The target is Co-chaperone DjlA N-terminal domain-containing protein, from Patescibacteria bacterium.

Target sequence: MDNKPKSFYNSVIKLLTVFVDLAASDDEAKTKLNNQLQEKFFTNVFSEILSDTQLDQIKKDQIKNLFDQEGEKKIEIEEALETLKKIEEILGEEYLGEKLSKEYSNFVIEIIKTIDSVLEGERKEKFKKWLAQEFS

Starting binder sequence: SDDDDDDDIVLSSDDSFDELLPKIKRLVQRYSRALILNSLAGGPDDSGSWLGNFQRYFRRFLRRRRR

Predicted complex (target, then binder):
Amino acid sequence: MDNKPKSFYNSVIKLLTVFVDLAASDDEAKTKLNNQLQEKFFTNVFSEILSDTQLDQIKKDQIKNLFDQEGEKKIEIEEALETLKKIEEILGEEYLGEKLSKEYSNFVIEIIKTIDSVLEGERKEKFKKWLAQEFS
Amino acid sequence: SDDDDDDDIVLSSDDSFDELLPKIKRLVQRYSRALILNSLAGGPDDSGSWLGNFQRYFRRFLRRRRR
Repeated sequence: MDNKPKSFYNSVIKLLTVFVDLAASDDEAKTKLNNQLQEKFFTNVFSEILSDTQLDQIKKDQIKNLFDQEGEKKIEIEEALETLKKIEEILGEEYLGEKLSKEYSNFVIEIIKTIDSVLEGERKEKFKKWLAQEFS
Repeated sequence: SDDDDDDDIVLSSDDSFDELLPKIKRLVQRYSRALILNSLAGGPDDSGSWLGNFQRYFRRFLRRRRR
């Protein structure tokens, strides 16, 4: 009860699980779909940042330079956090937070709409009721 | 009376989808810091955390537009 931000995150994870279970038939397909969702999320965020005409081009170039390393090697959590902190330092906490928050909102809403669009009849009503209860 | 974030986010089983979606969107915005931080930490999942995948996907994005 006291930890609403964490319980809200858990509710979003449950929502993603519902989506992945509906859209993918086996564990390999589920993993691939999860990766595709993550890619779409971050691609949308960075595309918006790099396309923002009000953002200083020097800052956009600094962000691009953070990713000049070659390869697609596995990235440890600590390295990824350090990179995000550098991006936050370049853009400012409020700007980056706003872009991530906006994309998270769009992402969650698009997932919900997609689930609703593929459900029929009684399951559609059950999903709507589940949403109201889970996100209370 | 300026507590906009607190007062209007009540979800009901009687809500339509058109009523639920704006409310959930506002909740995501309210808890955005927690969502970001928990997503970045990820689970112990071998497919990698969202943040671990983030750099890989962004490098692909940059290669397709320019260097």

All structures and binding outcomes described here were computed, not measured.

The first design, K25H/I36Q/R60A, was predicted to impair binding severely. In the starting binder, K25 lay against the target's S105 and I109, I36 against its L100 and Y104, and R60 formed a salt bridge with its E72. The mutant could not be placed reliably on the target, so the damage could not be traced to any one change. The start remained the parent sequence.

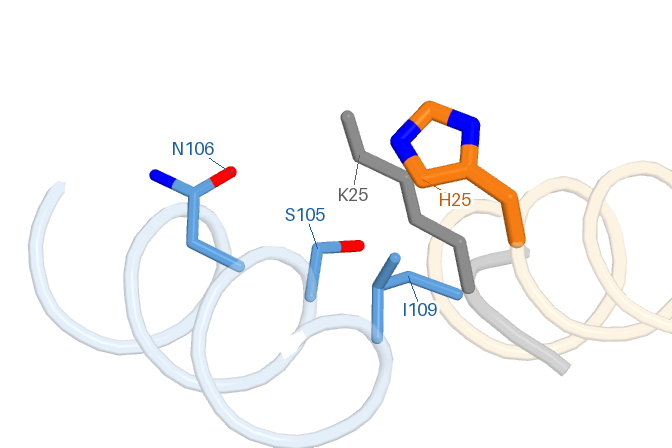
K25H beside target S105, N106 and I109, with the old side chain in gray, the new one in orange and target residues in blue. The close-ups each come from a single predicted structure, whose polar contacts are dashed; the description keeps to bonds found in a majority of the models.

With S13E/N38M, the modelled interaction got stronger. Binder position 13, in a loop, kept its hydrogen bond to target K128, which runs through the backbone and needs no particular side chain. On the binder's second helix, N38 had touched target Y9, and methionine reached K6 as well. A flexible, nonpolar side chain plausibly suits an aromatic ring and the carbon stem of a lysine, though neither mutation was tested alone. Both entered the parent sequence.

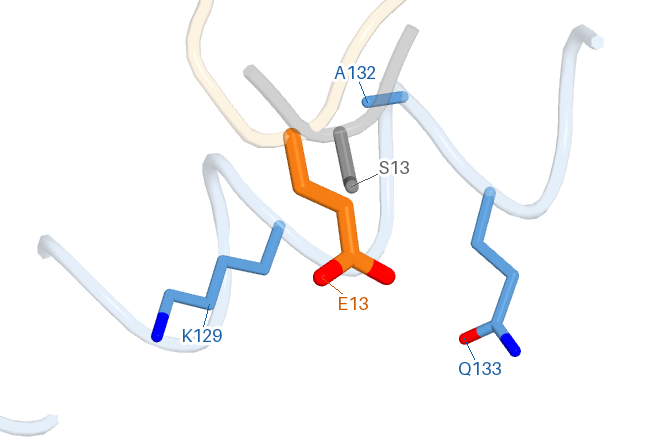
S13E with target K129, A132 and Q133.

G48M/Y57F left predicted binding about where it was. The loop glycine had only grazed target Q38, while methionine rested on target N34. On the binder's third helix, phenylalanine kept the tyrosine's contacts with target Q38, E39 and F42 but lost its hydrogen bond to the backbone of N35. Either that bond mattered little or the methionine made up for it. Neither mutation was kept.

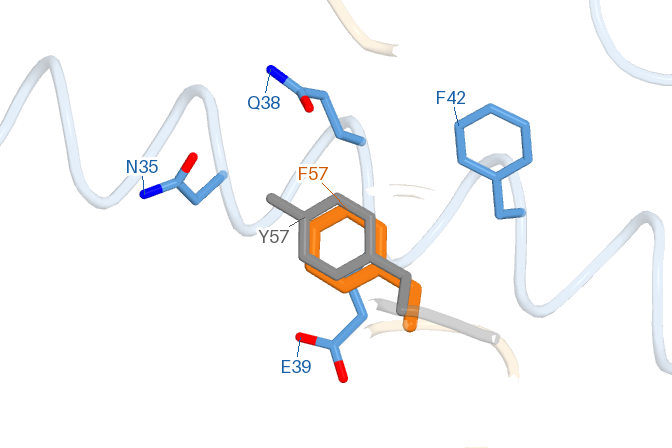
Y57F with target N35, Q38, E39 and F42.

K25R/S39H was predicted to improve binding, and both mutations were carried forward. Arginine stayed against target I109 and used its guanidinium group to hydrogen bond with S105 and N106. Histidine preserved the serine's hydrogen bond to target Y104 while setting its ring against both Y104 and Y9. Each residue thus combined polar bonding with surface contact, which may explain the pair's gain.

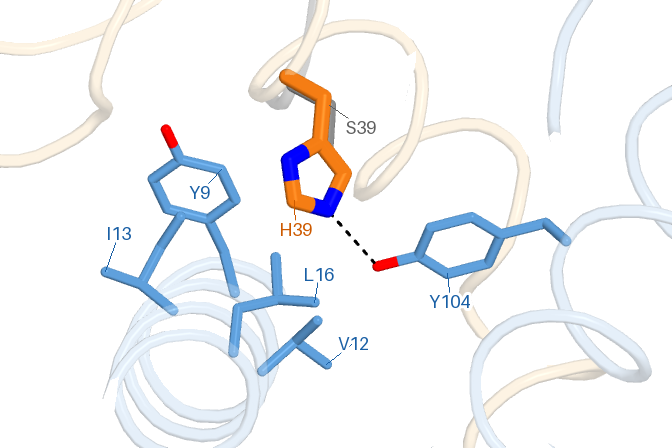
S39H with target Y9, V12, I13, L16 and Y104.

R33Q/N53Q made no real difference to the modelled interaction and was set aside. Binder R33 had formed salt bridges with target E88 and E93, whereas neutral glutamine merely brushed G97 and S101. At binder position 53, the longer glutamine turned a marginal contact into a hydrogen bond with target N35. The loss and the gain may have cancelled, or both may have been minor.

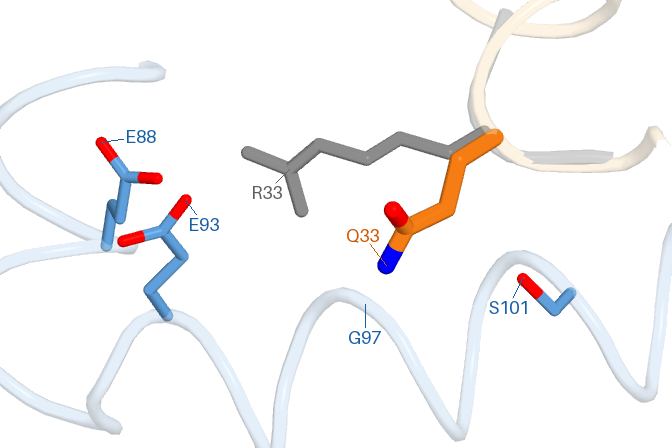
R33Q with target E88, E93, G97 and S101.

Y57V, on its own, strengthened the modelled interaction and joined the parent sequence. The tyrosine had hydrogen bonded to target Q38 and the backbone of N35. Valine gave up those bonds, kept contact with E39 and F42, and also met T43 and F46. Nearby, the backbone of binder S49 and W50 picked up hydrogen bonds to target Q38. Since the design with phenylalanine here had brought no gain, the likely advantage was a compact hydrophobic side chain that let this helix settle differently.

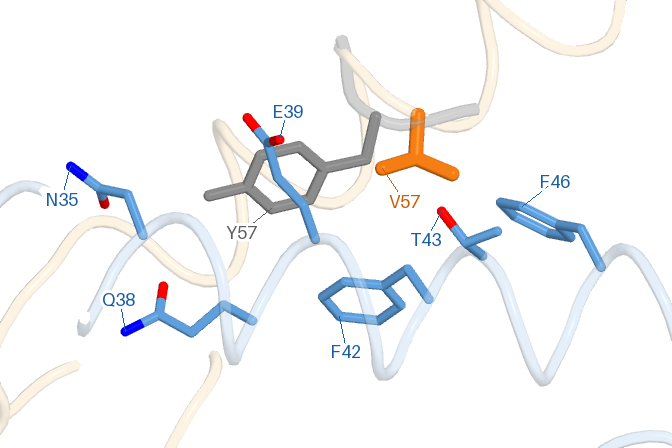
Y57V with target N35, Q38, E39, F42, T43 and F46.

Predicted binding fell sharply with V28T/L35F, which was discarded. Binder V28 had sat against target Y104, S105 and V108; threonine lost Y104, touched F8 and brought a hydroxyl into a largely nonpolar patch. Binder L35 had spanned target F8, Y9 and Y104, but phenylalanine retained only Y9. Added polarity at one site and a bulky ring at the other could each have spoiled the fit around Y104.

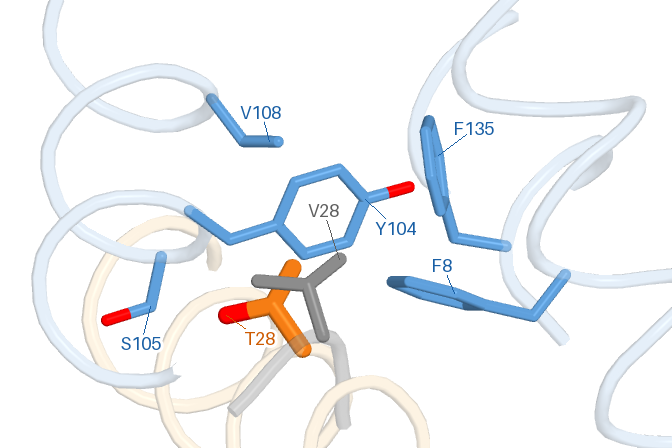
V28T with target F8, Y104, S105, V108 and F135.

I24P/F61Y was also predicted to impair binding greatly, and it was dropped. Binder I24 had nestled among target I109, I112, L131 and F135, while F61 lay along target T43, F46, S47 and L50. No dependable complex emerged for the mutant. Proline is the natural suspect because it disrupts a helix's backbone hydrogen bonding, but the tyrosine's hydroxyl may have contributed.

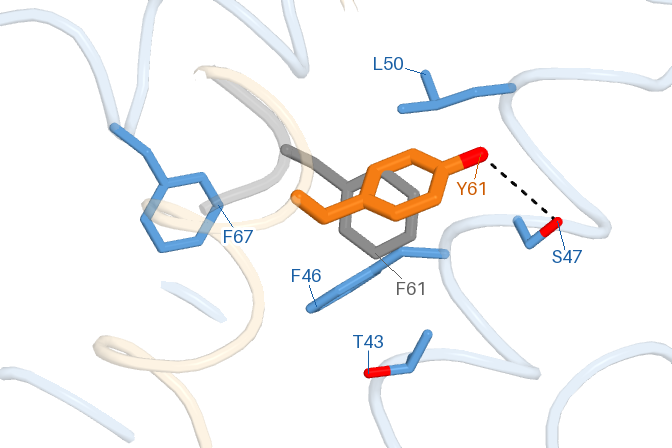
F61Y with target T43, F46, S47, L50 and F67.

The modelled interaction got weaker with R33K/V57R, so the parent sequence stood. Lysine preserved the salt bridge from binder position 33 to target E93. Arginine at 57 made a new one with target E39 but abandoned the valine's contacts with F42, T43 and F46. That exchange was the more probable cause, suggesting that a charge pair was a poor substitute for a close hydrophobic fit here.

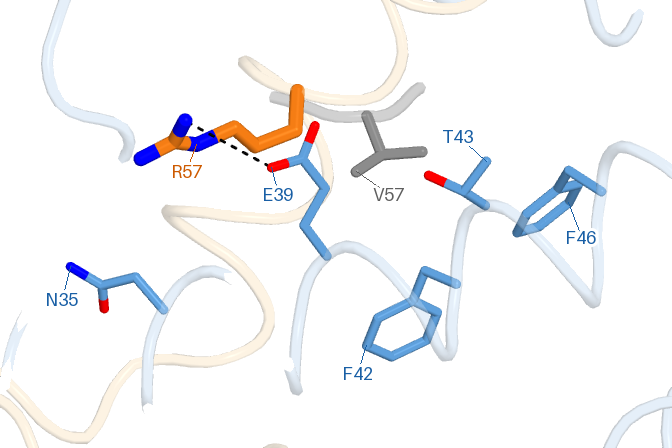
V57R with target N35, E39, F42, T43 and F46.

L20M/R56Y was predicted to impair binding and was not retained. Methionine kept the leucine's contacts with target K128 and A132 and added L131. Binder R56 had paired with target E39 and touched I75, whereas tyrosine lay against E39 and E72 with no charge to offer either. Losing a positive residue beside these glutamates may have been the cost, although binder D46 also lost contact with target Y9 and I13.

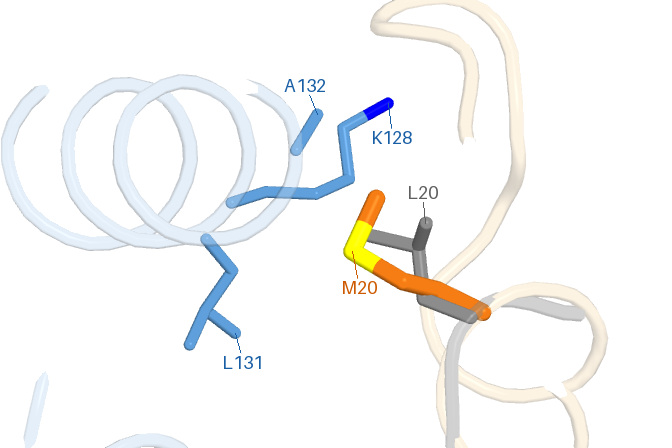
L20M with target K128, L131 and A132.

A large drop in predicted binding followed L20E/M38Y, which went no further. In the parent sequence, L20 rested on target K128 and A132, and M38 on target P5, K6 and Y9. The mutant had no trustworthy placement to inspect. Glutamate might have paired with K128, but it also put a charge next to the binder's hydrophobic face, and tyrosine replaced an adaptable side chain with a rigid ring. Either could have been responsible.

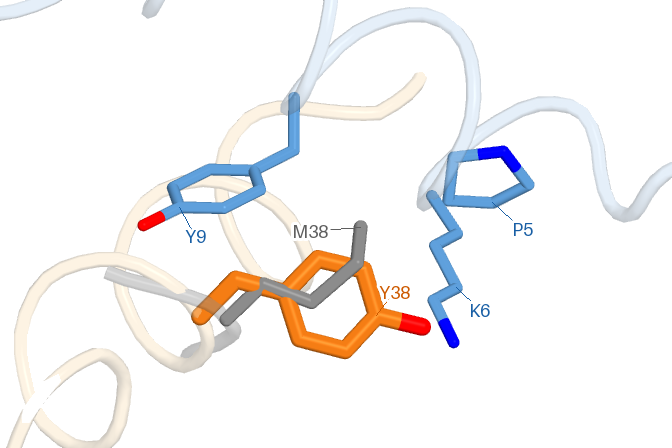
M38Y with target P5, K6 and Y9.

D46S/F54H weakened the modelled interaction and was rejected. From the binder's loop, D46 had hydrogen bonded to target Y9 and touched I13; serine made no lasting contact. Binder F54 had filled a hydrophobic pocket lined by target F42, F46, A80, T83, L84 and I87, of which histidine kept only F42. The smaller, more polar ring seemed ill suited to that pocket, though the loop's loss may also have counted.

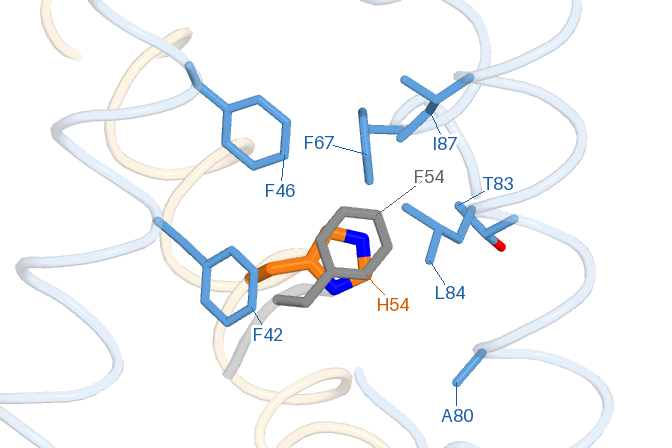
F54H with target F42, F46, F67, A80, T83, L84 and I87.

For S16E/L40D, the prediction was much weaker binding, and the parent sequence was unchanged. Binder E16 gained a salt bridge to target K128, which the serine had hardly reached, but E13 lost its backbone bond to that lysine. Binder L40 had only skimmed target F42 and L84, and aspartate held no stable contact. These small changes did not explain so large a drop, although a carboxylate near hydrophobic residues can be costly if it is shielded from water.

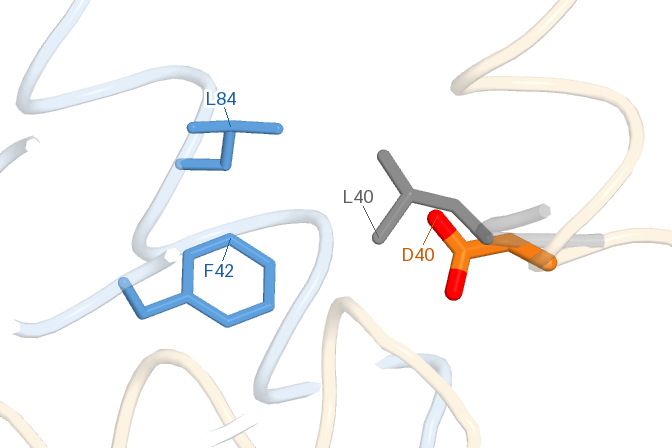
L40D with target F42 and L84.

W50F/R56N was predicted to impair binding and was left behind. The binder's tryptophan had lain against target Q38, F41, F42 and F107, with a backbone hydrogen bond to Q38; phenylalanine kept just a faint contact with Q38. Asparagine at 56 touched target E72 but lost the salt bridge to E39. The smaller ring probably could not span the aromatic cluster, though this design also removed the same positive charge as the earlier one containing R56Y.

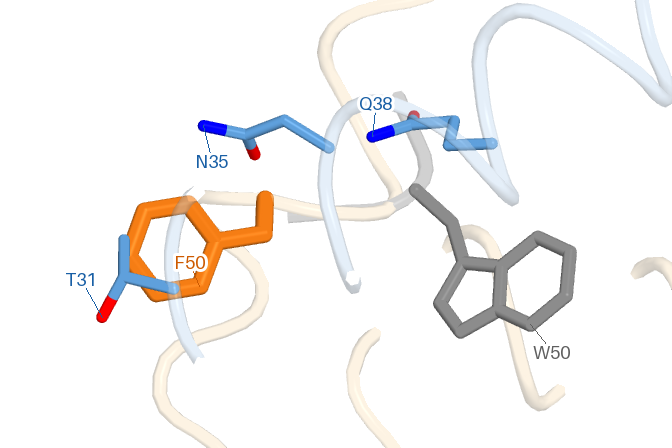
W50F with target T31, N35 and Q38, the old binder laid onto the new pose.

The single mutation A34E had essentially no effect on predicted binding. Alanine and glutamate both touched target P5, suggesting that this spot on the binder's second helix had room for a longer, charged side chain but no new partner for it. Alanine stayed.

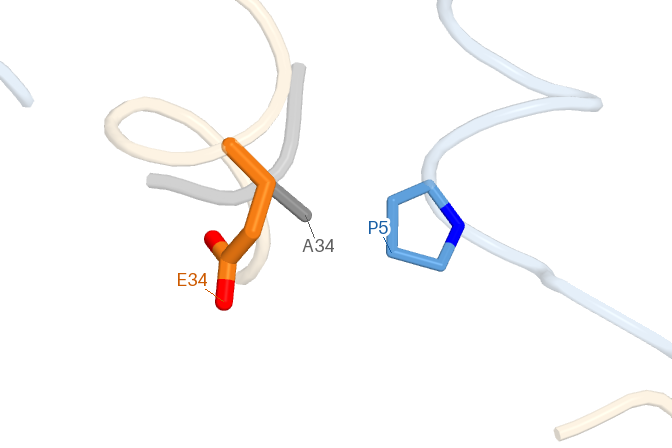
A34E with target P5.

With L51K/F54Y/R66L, the modelled interaction got weaker, and none of the mutations was adopted. Binder L51 had covered target I77, A80 and L81, while lysine found no consistent partner. Tyrosine at 54 touched target Q38 and F42 and lost the rest of the phenylalanine's pocket. Near the binder's end, leucine traded a salt bridge with target D68 for contacts with L50, K64 and F67. The binder as a whole shifted, perhaps because a charge and a hydroxyl had been introduced into its hydrophobic face.

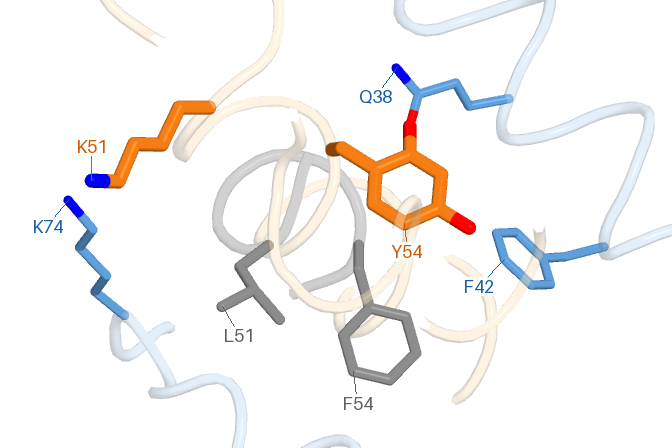
F54Y and L51K with target Q38, F42 and K74, the old binder laid onto the new pose.

L51I left the modelled interaction roughly as strong as before, and leucine was retained. Isoleucine held on to target I77 but lost A80 and L81. Considered alongside the lysine design, this hinted that staying nonpolar mattered more at binder position 51 than exact shape.

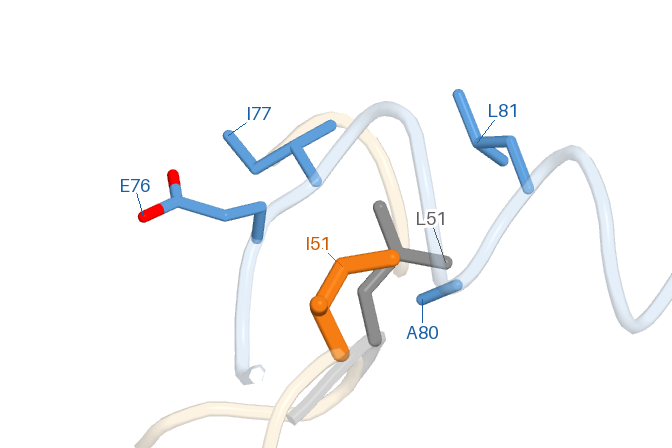
L51I with target E76, I77, A80 and L81.

Predicted binding was also little changed by L11A/R25G, which was not carried forward. In the binder's opening loop, L11 had lain against target A132 and F135, which alanine scarcely reached. Glycine at 25 lost the arginine's contacts with target N106 and I109 but bonded to S105 through its backbone. Meanwhile, binder L20 and L27 gained contacts with target L131 and F135, possibly compensating. Neither original side chain appeared essential, which raised the possibility that S39H had supplied much of the earlier gain from K25R/S39H.

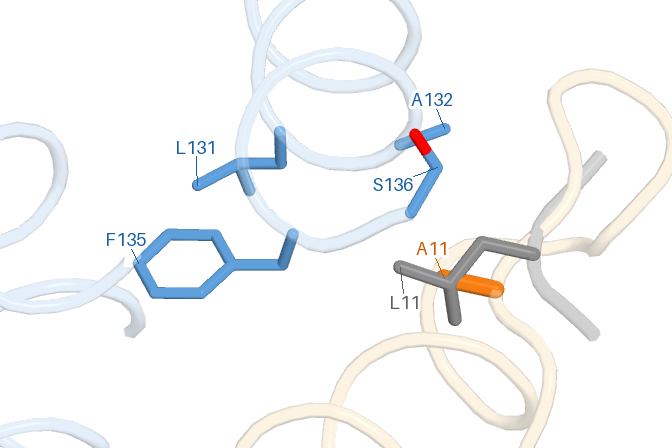
L11A with target L131, A132, F135 and S136.

Q29R/L35I/L62F was predicted to improve binding and became the parent sequence. Binder Q29 had been in only slight contact with target S101 and S105; arginine stretched along S101, K102 and S105 and formed a salt bridge with E98. Isoleucine at 35 preserved the leucine's contacts with target F8, Y9 and Y104, as phenylalanine had not. At binder position 62, phenylalanine kept target K64 and F67 and extended to F46, L50 and I63. The new charge pair and the broader hydrophobic contact were both plausible contributors, but neither was isolated.

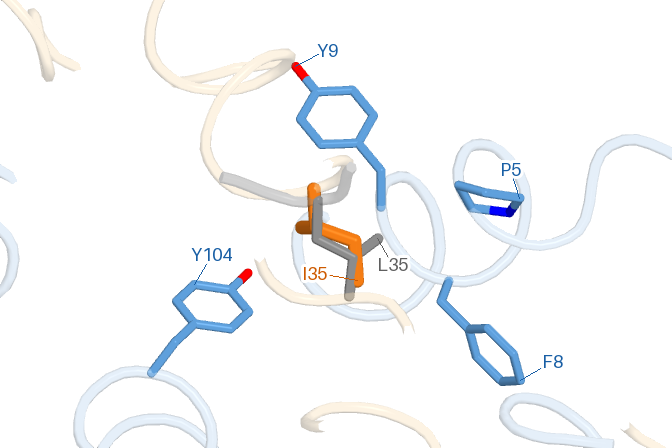
L35I with target P5, F8, Y9 and Y104.

That design was the best overall, with far stronger predicted binding than the start and a confidently modelled interface. It carried S13E/K25R/Q29R/L35I/N38M/S39H/Y57V/L62F.

Final binder sequence: SDDDDDDDIVLSEDDSFDELLPKIRRLVRRYSRAIILMHLAGGPDDSGSWLGNFQRVFRRFFRRRRR

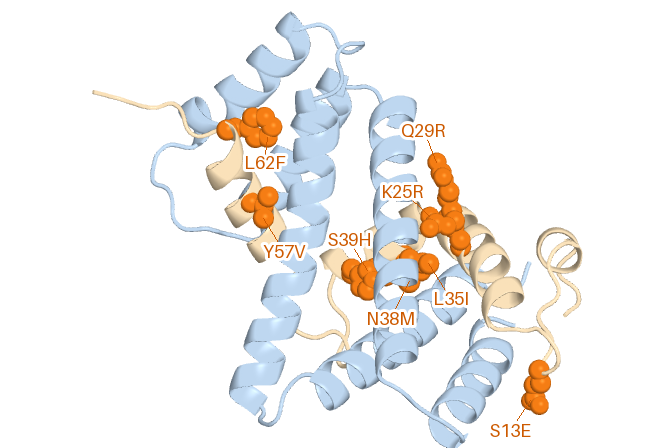
The whole final complex, with the target in pale blue, the binder in pale orange and the side chains that differ from the start as orange spheres.

For this target, the predictions favor a binder with two helices presenting hydrophobic faces. On one, F17, L20, I24 and V28 cover the target surface around V108, I112, L131 and F135. Leucine or isoleucine at binder position 35, methionine at 38 and histidine at 39 suit the region around target Y9. On the other helix, they favor tryptophan at 50 against target F41, F42 and F107, a nonpolar residue at 51, phenylalanine in the pocket at 54 and a compact valine at 57. Binder phenylalanines at 58, 61 and 62 continue that face across target F46, L50 and F67. Around the edges, the preferred design sets arginines at 29 and 56 opposite target E98 and E39, while binder positions 11, 25, 33 and 34 look more forgiving.

The predictions argue against proline within a contacting helix, charges at binder positions 20, 40, 51 and 57, more polar replacements at 28, 36 and 54, a bulky ring at 35 and a smaller one at 50. Most of these warnings come from mutations made in combination, so they remain inferences. The most direct evidence, from Y57V, favors a close hydrophobic fit even at the expense of existing hydrogen bonds.